Redesigning a minibinder against a thioredoxin

A lysine stood out at the edge of this site, a long, positively charged side chain beside a patch of leucines and isoleucines. The target was a thioredoxin from Paraliobacillus, and the binder was an 83-residue helical miniprotein. All structures and outcomes described here came from model predictions, and none from experiment.

Target sequence: MVPIVKDNLPVADELGAMTFIHSPFCGTCHLARQILVKIEEEAGKNLFNEMNAALFPAFMQNKKIESVPCLFTISMNGEEQRIYSFEKMAQLSSALTHNG

Starting binder, the first baseline: GEKKKELKKISAEFAKEAKKIAKEDEGVKPKIEAAENKYEEKVAKLIEETDDEEEREDLLIDFLAKEFLTFLEVREIRRKKKS

That lysine was the target's Lys38, on a helix that also carried Ile35 and Ile39. Another target helix supplied Met89, Leu92 and Leu96, and a strand added Gln81 and Ile83. The binder met this surface mainly with its third helix. Each design made two swaps in the binder and was compared with the baseline, the best design up to that point.

The first design changed Glu36 to Asp in the second helix and Phe71 to Ala in the third. Glu36 had formed a salt bridge with the target's Lys88, and Phe71 had rested on its Ile83. The predicted verdict was a large loss. The binder could not be placed reliably. A shorter acid and a missing ring could each have weakened the interface.

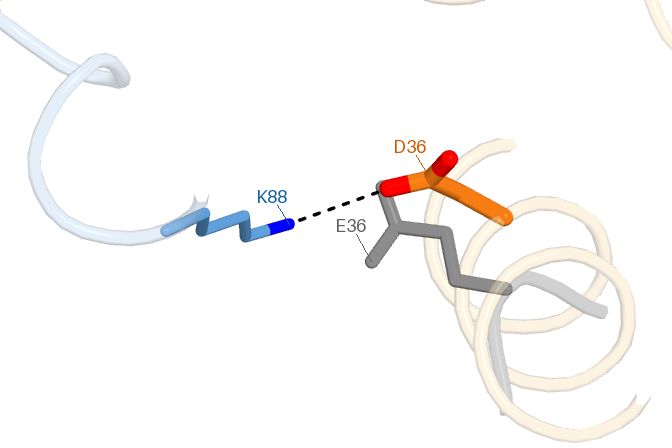
Glu36 to Asp near the target's Lys88, with the old side chain in gray, the new one in orange and target residues in blue. Only one of the repeated predictions is pictured each time, with dashes for its possible hydrogen bonds; a bond that most other predictions lack is treated as absent in the text.

Asp58 to Asn was paired with Asp62 to Leu, both in the third helix. Asp58 had no stable partner, while Asp62 made a salt bridge to the target's Lys38. The pair was evaluated for binding, and the computed call was unfavorable. Asn58 stayed free, and Leu62 lay against the target's Lys38 and Glu42. A greasy side chain was probably a poor substitute for an acid between two charged residues.

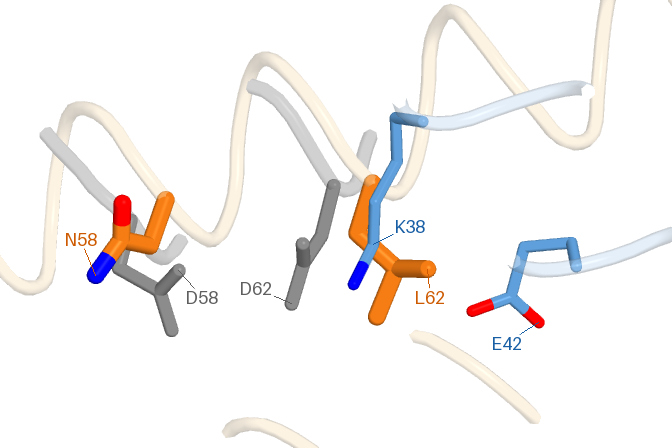
Asp62 to Leu and Asp58 to Asn, with the target's Lys38 and Glu42.

Next came Ile61 to Leu and Glu67 to Met, also in the third helix. Ile61 had touched the target's Gln34 and Lys38, and Glu67 had only grazed its Leu92. Predicted binding after these swaps was stronger. Leu61 kept the Gln34 contact, Met67 settled against Leu92, and the binder's Lys8 gained a salt bridge to the target's Glu42. Methionine plausibly suited a leucine neighbor better than a charged group had, although neither swap was tested alone. Both were carried into the new baseline.

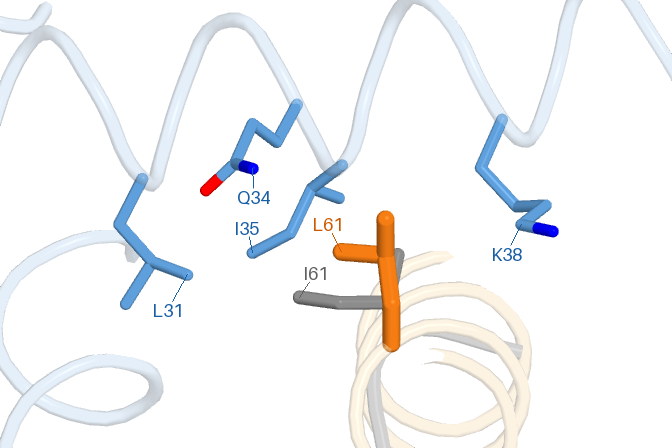
Ile61 to Leu, with the target's Leu31, Gln34, Ile35 and Lys38.

Asp58 to Asn was then combined with Leu64 to Lys. In this baseline Asp58 formed a salt bridge with the target's Lys38, and Leu64, midway along the third helix, sat against its Ile35, Leu92 and Ser93. Were the binder to take on both, the expected result would be a large loss of binding. The pose changed, Asn58 lost the bridge, and Lys64 touched the target's Ile35 and Met89 while hydrogen bonding to its Glu87 backbone. The cost of burying a charge may have forced the rearrangement.

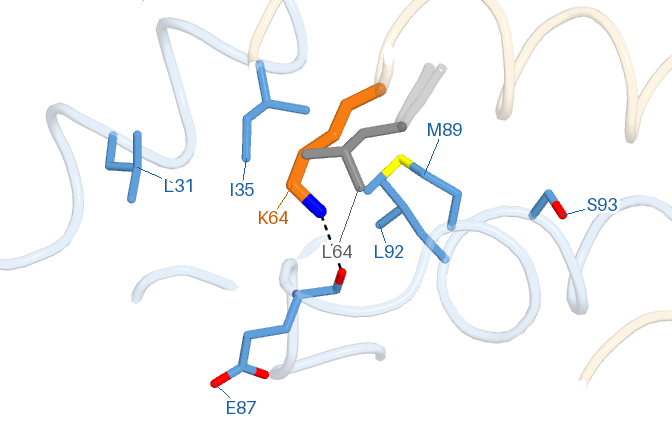
Leu64 to Lys, with the target's Leu31, Ile35, Glu87, Met89, Leu92 and Ser93.

Another design took Phe68 to Ala and Arg75 to Lys. Phe68 had nestled among the target's Ile35, Leu36, Leu71, Ile83, Phe86 and Met89. Arg75, farther along the third helix, had hydrogen bonded to the target's Gln81 and leaned on Ile83. With these swaps, the binder was predicted to bind far worse. No dependable arrangement emerged. Emptying a hydrophobic pocket seemed a likelier cause than exchanging one positive side chain for another.

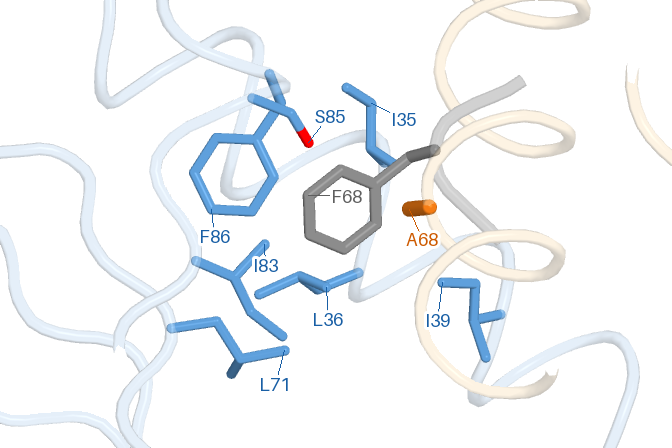
Phe68 to Ala, with the target's Ile35, Leu36, Ile39, Leu71, Ile83 and Phe86.

Asp58 to Glu and Arg75 to Asn altered the residues that held the target's Lys38 and Gln81, respectively. Relative to the baseline, the pair was predicted to be about neutral for binding. Glu58 found no lasting partner, and Asn75 just brushed Gln81. Both original polar links thus appeared dispensable, perhaps because water competes for such exposed groups. The baseline stayed.

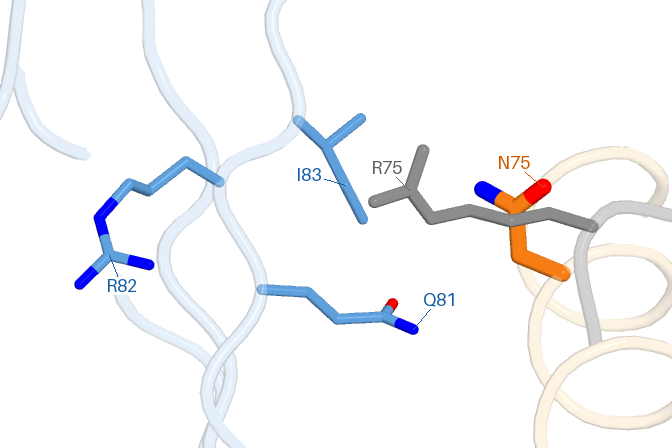
Arg75 to Asn, with the target's Gln81, Arg82 and Ile83.

Early in the third helix, Arg56 to Asn was tried with Leu60 to His. Arg56 had skimmed the target's Gly100, and Leu60 had lain against its Ser93 and Leu96. The computed verdict was a large loss. The complex was too uncertain to read contacts from. Histidine, more polar and rigid than leucine, may have fitted poorly against Leu96.

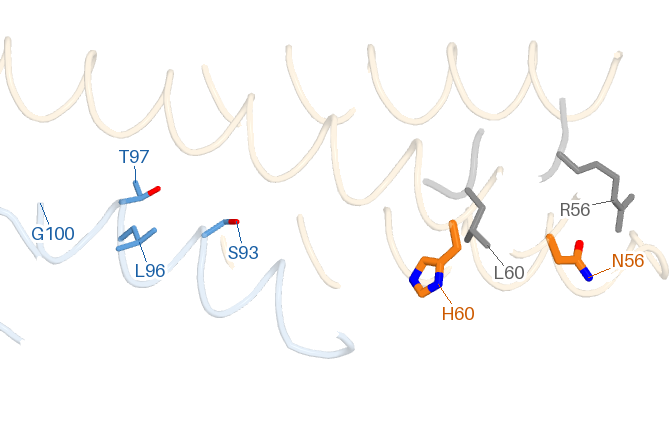
Leu60 to His and Arg56 to Asn, with the target's Ser93, Leu96, Thr97 and Gly100.

Glu48 to Lys, in the second helix, accompanied Leu60 to Phe. Glu48 had touched the target's Gly100, and Leu60 its Ser93 and Leu96. On evaluation, the predicted effect on binding was strongly unfavorable. Lys48 lost its contact. Phe60 kept leucine's partners and added the target's Leu92, but the binder's Val43 and Phe63 came away from Leu96. The larger ring may have displaced its neighbors, though the charge reversal could also have contributed.

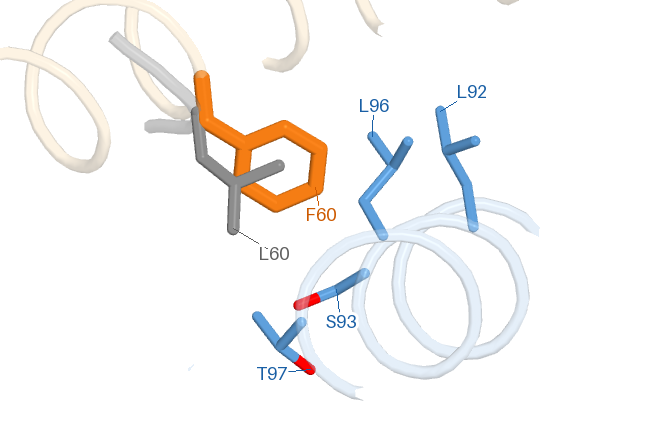
Leu60 to Phe, with the target's Leu92, Ser93, Leu96 and Thr97.

Leu60 to Asn was joined by Phe71 to Trp. Leu60 had covered the target's Ser93 and Leu96, and Phe71 in this baseline lay on its Lys88 and Met89. Modelled binding afterwards was much weaker. The binder shifted, leaving Asn60 without a partner and Trp71 on the target's Ser93 and Ser94, and the binder's Glu36 lost its salt bridge. Less hydrophobic surface at one position and more bulk at the other could both have unseated the helix.

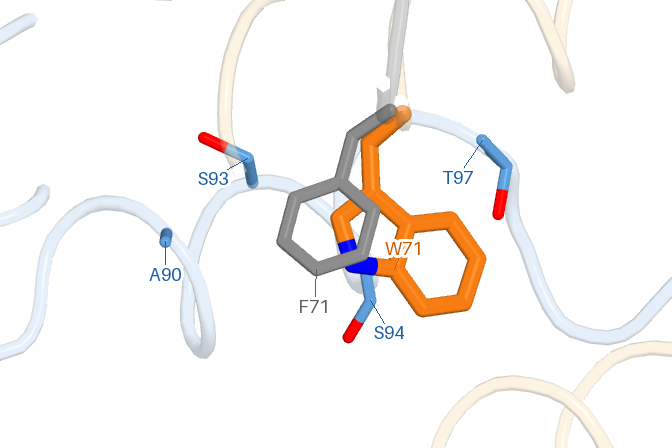
Phe71 to Trp, with the old binder overlaid on the new pose, near the target's Ala90, Ser93, Ser94 and Thr97.

The following design made Ile47 to Val, in the second helix, and Arg75 to Phe. Ile47 had been in faint contact with the target's Leu96, and Arg75 had engaged its Gln81 and Ile83. Adopting both was expected to bring a loss of binding. Val47 fell out of reach, and Phe75 only grazed Gln81. Since asparagine had been tolerated at position 75, the missing hydrogen bond was an unlikely explanation by itself. A ring at a polar edge, or the smaller valine, may have mattered more.

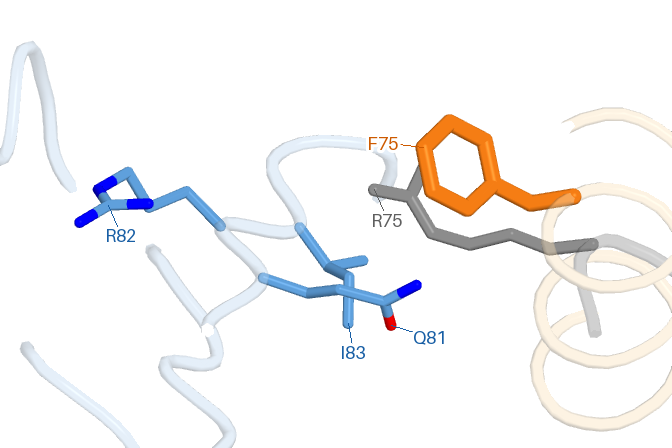
Arg75 to Phe, with the target's Gln81, Arg82 and Ile83.

Glu40 to Asp, in the second helix, went in with Asp58 to Asn. Glu40 had rested on the target's Leu92, and Asp58 had paired with its Lys38. The binder was predicted to bind about equally well with them. Asp40 still reached Leu92, while Asn58 gave up the salt bridge. This tolerance of Asn58 pointed to Leu62 and Lys64 as the likely causes of the earlier losses that included it. Neither swap was kept.

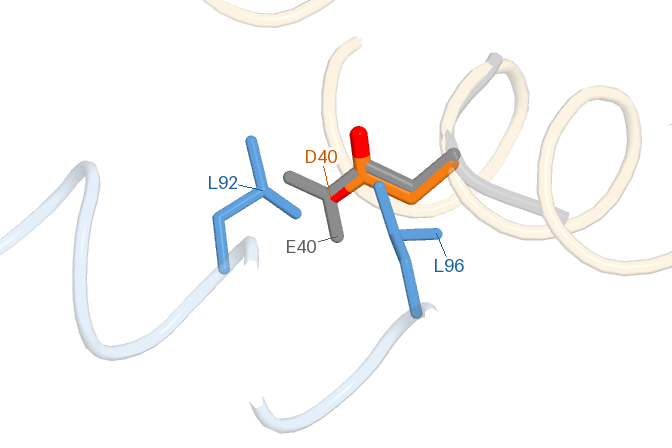
Glu40 to Asp, with the target's Leu92 and Leu96.

Leu7 to Val, in the first helix, was combined with Asp58 to Glu. Leu7 had no regular contact with the target, whereas Asp58 bridged to its Lys38. Against the baseline, the model put this pair at roughly neutral. Val7 stayed clear of the target, and Glu58 made only glancing contact with Lys38, again suggesting that this bridge added little. The baseline was unchanged.

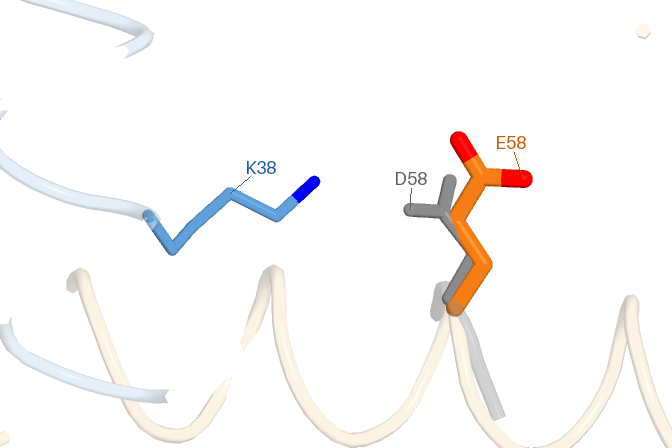
Asp58 to Glu, with the target's Lys38.

Met67 to Glu restored the starting residue, alongside Arg75 to Asn. Met67 had pressed against the target's Leu92, and Arg75 against its Gln81 and Ile83. The predicted verdict was a loss. Glu67 merely brushed the target's Met89 and Leu92, and Asn75 held no contact. Because Asn75 had appeared in a neutral design, the result supported a preference for a nonpolar side chain at position 67.

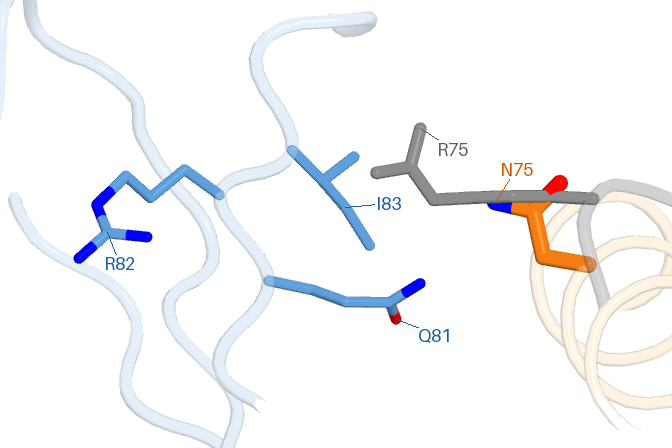
Arg75 to Asn, with the target's Gln81, Arg82 and Ile83.

Within the second helix, Glu40 to Gln was paired with Ala44 to Leu. Glu40 had lain on the target's Leu92, and Ala44 had scarcely reached its Leu96. The computed call on binding was about neutral. Gln40 lightly touched both leucines. Leu44 settled onto Leu96 as the binder's Val43 left it, so one hydrophobic contact may simply have replaced another. These swaps were not retained.

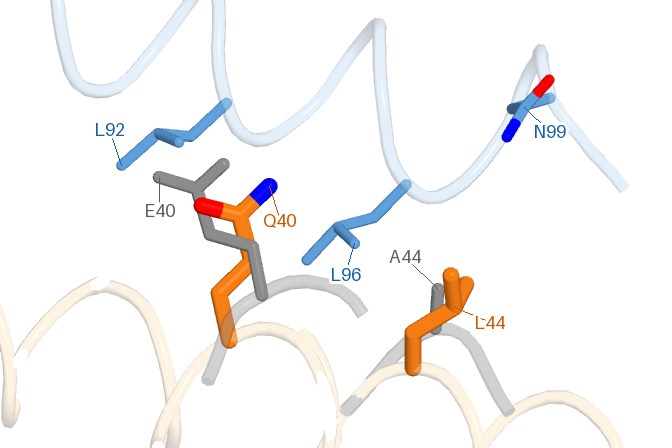
Glu40 to Gln and Ala44 to Leu, with the target's Leu92, Leu96 and Asn99.

Leu64 to Asn came with Phe71 to Tyr. Leu64 had sat among the target's Ile35, Leu92 and Ser93, and Phe71 against its Lys88 and Met89. Binding after the swaps was predicted to be far weaker. The model could not settle on a placement. Both swaps put polar groups where hydrocarbon had met the target, and a short amide probably filled leucine's space poorly.

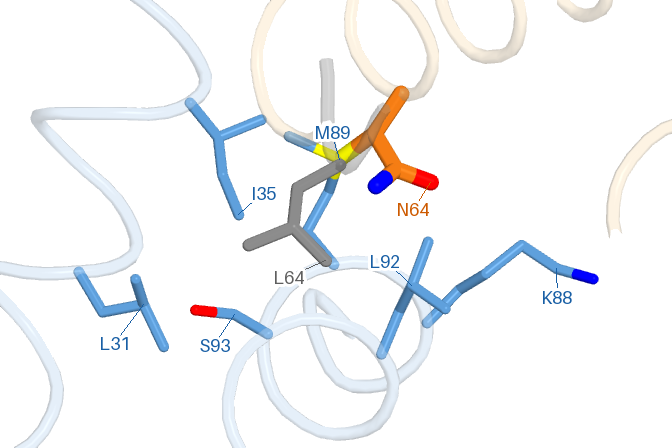
Leu64 to Asn, with the target's Leu31, Ile35, Lys88, Met89, Leu92 and Ser93.

Leu64 to Gln and Arg75 to Gln replaced the leucine beside the target's Ile35, Leu92 and Ser93 and the arginine bonded to its Gln81. Were both adopted, the modelled result would be a large loss of binding. Gln64 touched the target's Ile35 and Met89 and hydrogen bonded to Ser93 and the Met89 backbone, while Gln75 skimmed Gln81 and Ile83. The new bonds apparently did not repay the cost of taking an amide out of water.

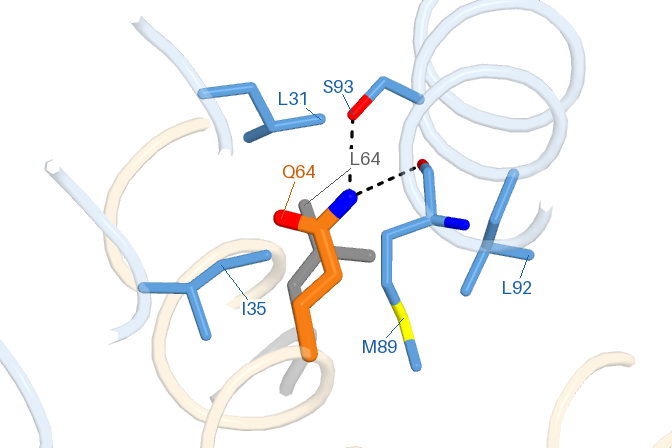
Leu64 to Gln, with the target's Leu31, Ile35, Met89, Leu92 and Ser93.

Glu48 to Ala was tried with Leu64 to Ile. Glu48 had met the target's Gly100, and Leu64 its Ile35, Leu92 and Ser93. So changed, the binder was expected to bind far worse. Ala48 lost contact, and Ile64 touched the target's Ile35, Met89 and Leu92. These contacts did not explain so large a drop. Position 64 may have needed leucine's shape as well as its hydrophobicity, since isoleucine branches closer to the backbone, but Glu48 had now been replaced in two heavy losses and could not be ruled out.

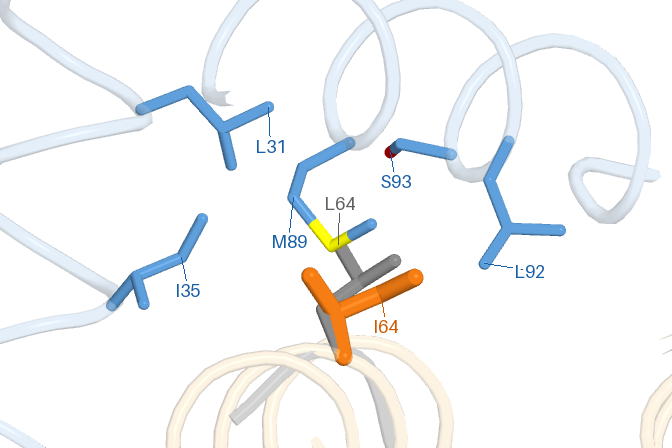
Leu64 to Ile, with the target's Leu31, Ile35, Met89, Leu92 and Ser93.

Glu40 to Gln was also combined with Ala65 to Val, in the third helix. Glu40 had touched the target's Leu92, and Ala65 only its Lys38. Relative to the baseline, the pair was predicted to be beneficial for binding. Gln40 stayed on Leu92, while Val65 reached the target's Ile35 and Ile39 as well as Lys38. Valine's extra methyl groups plausibly filled a gap there, and Gln40 had earlier been part of a neutral design, though neither swap was isolated. Both were kept.

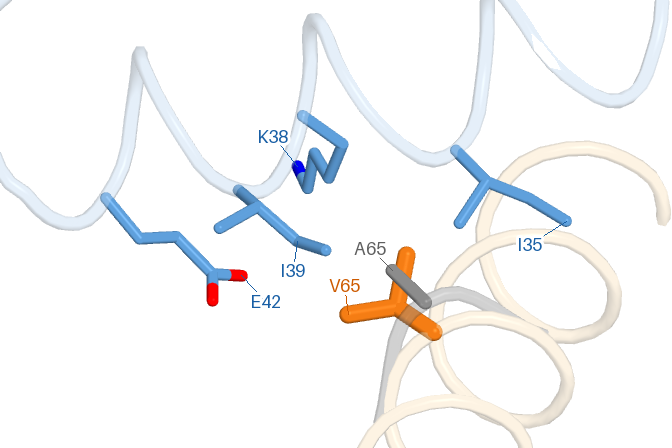
Ala65 to Val, with the target's Ile35, Lys38, Ile39 and Glu42.

That design was the best overall, carrying Glu40 to Gln, Ile61 to Leu, Ala65 to Val and Glu67 to Met. It was predicted to bind far better than the starting binder, with a confidently modelled interface.

Final binder: GEKKKELKKISAEFAKEAKKIAKEDEGVKPKIEAAENKYQEKVAKLIEETDDEEEREDLLLDFLVKMFLTFLEVREIRRKKKS

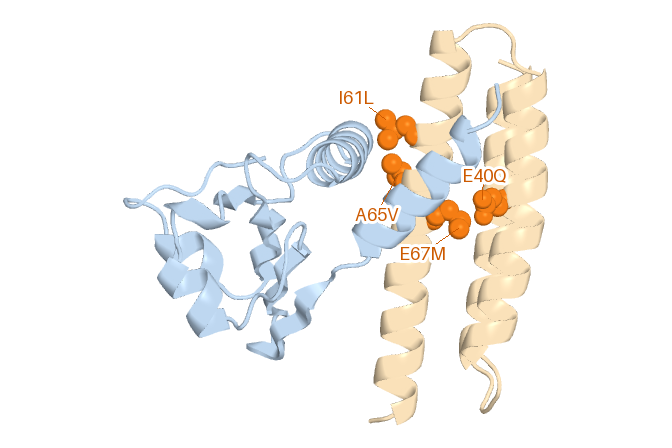
The final complex, with the target in pale blue, the binder in pale orange and side chains that differ from the start as orange spheres.

For this target, the predictions favored a closely fitted hydrophobic face on the binder's third helix. Phe68 filled the pocket lined by the target's Ile35, Leu36, Ile83 and Phe86, Leu64 covered its Ile35 and Ser93, and Leu60 met its Leu96. Around these, the favored binder residues were Leu61 beside the target's Gln34, Val65 against its Ile35 and Ile39, and Met67 and Phe71 over its Met89. At the rim, the predictions favored the binder's Asp62 opposite the target's Lys38, while binder positions 40, 58 and 75 accepted other polar residues. With the caution that swaps always came in pairs, they argued against shrinking Phe68, replacing Phe71, putting leucine at position 62, or giving positions 60 and 64 polar, charged or differently shaped side chains, even ones that added contacts.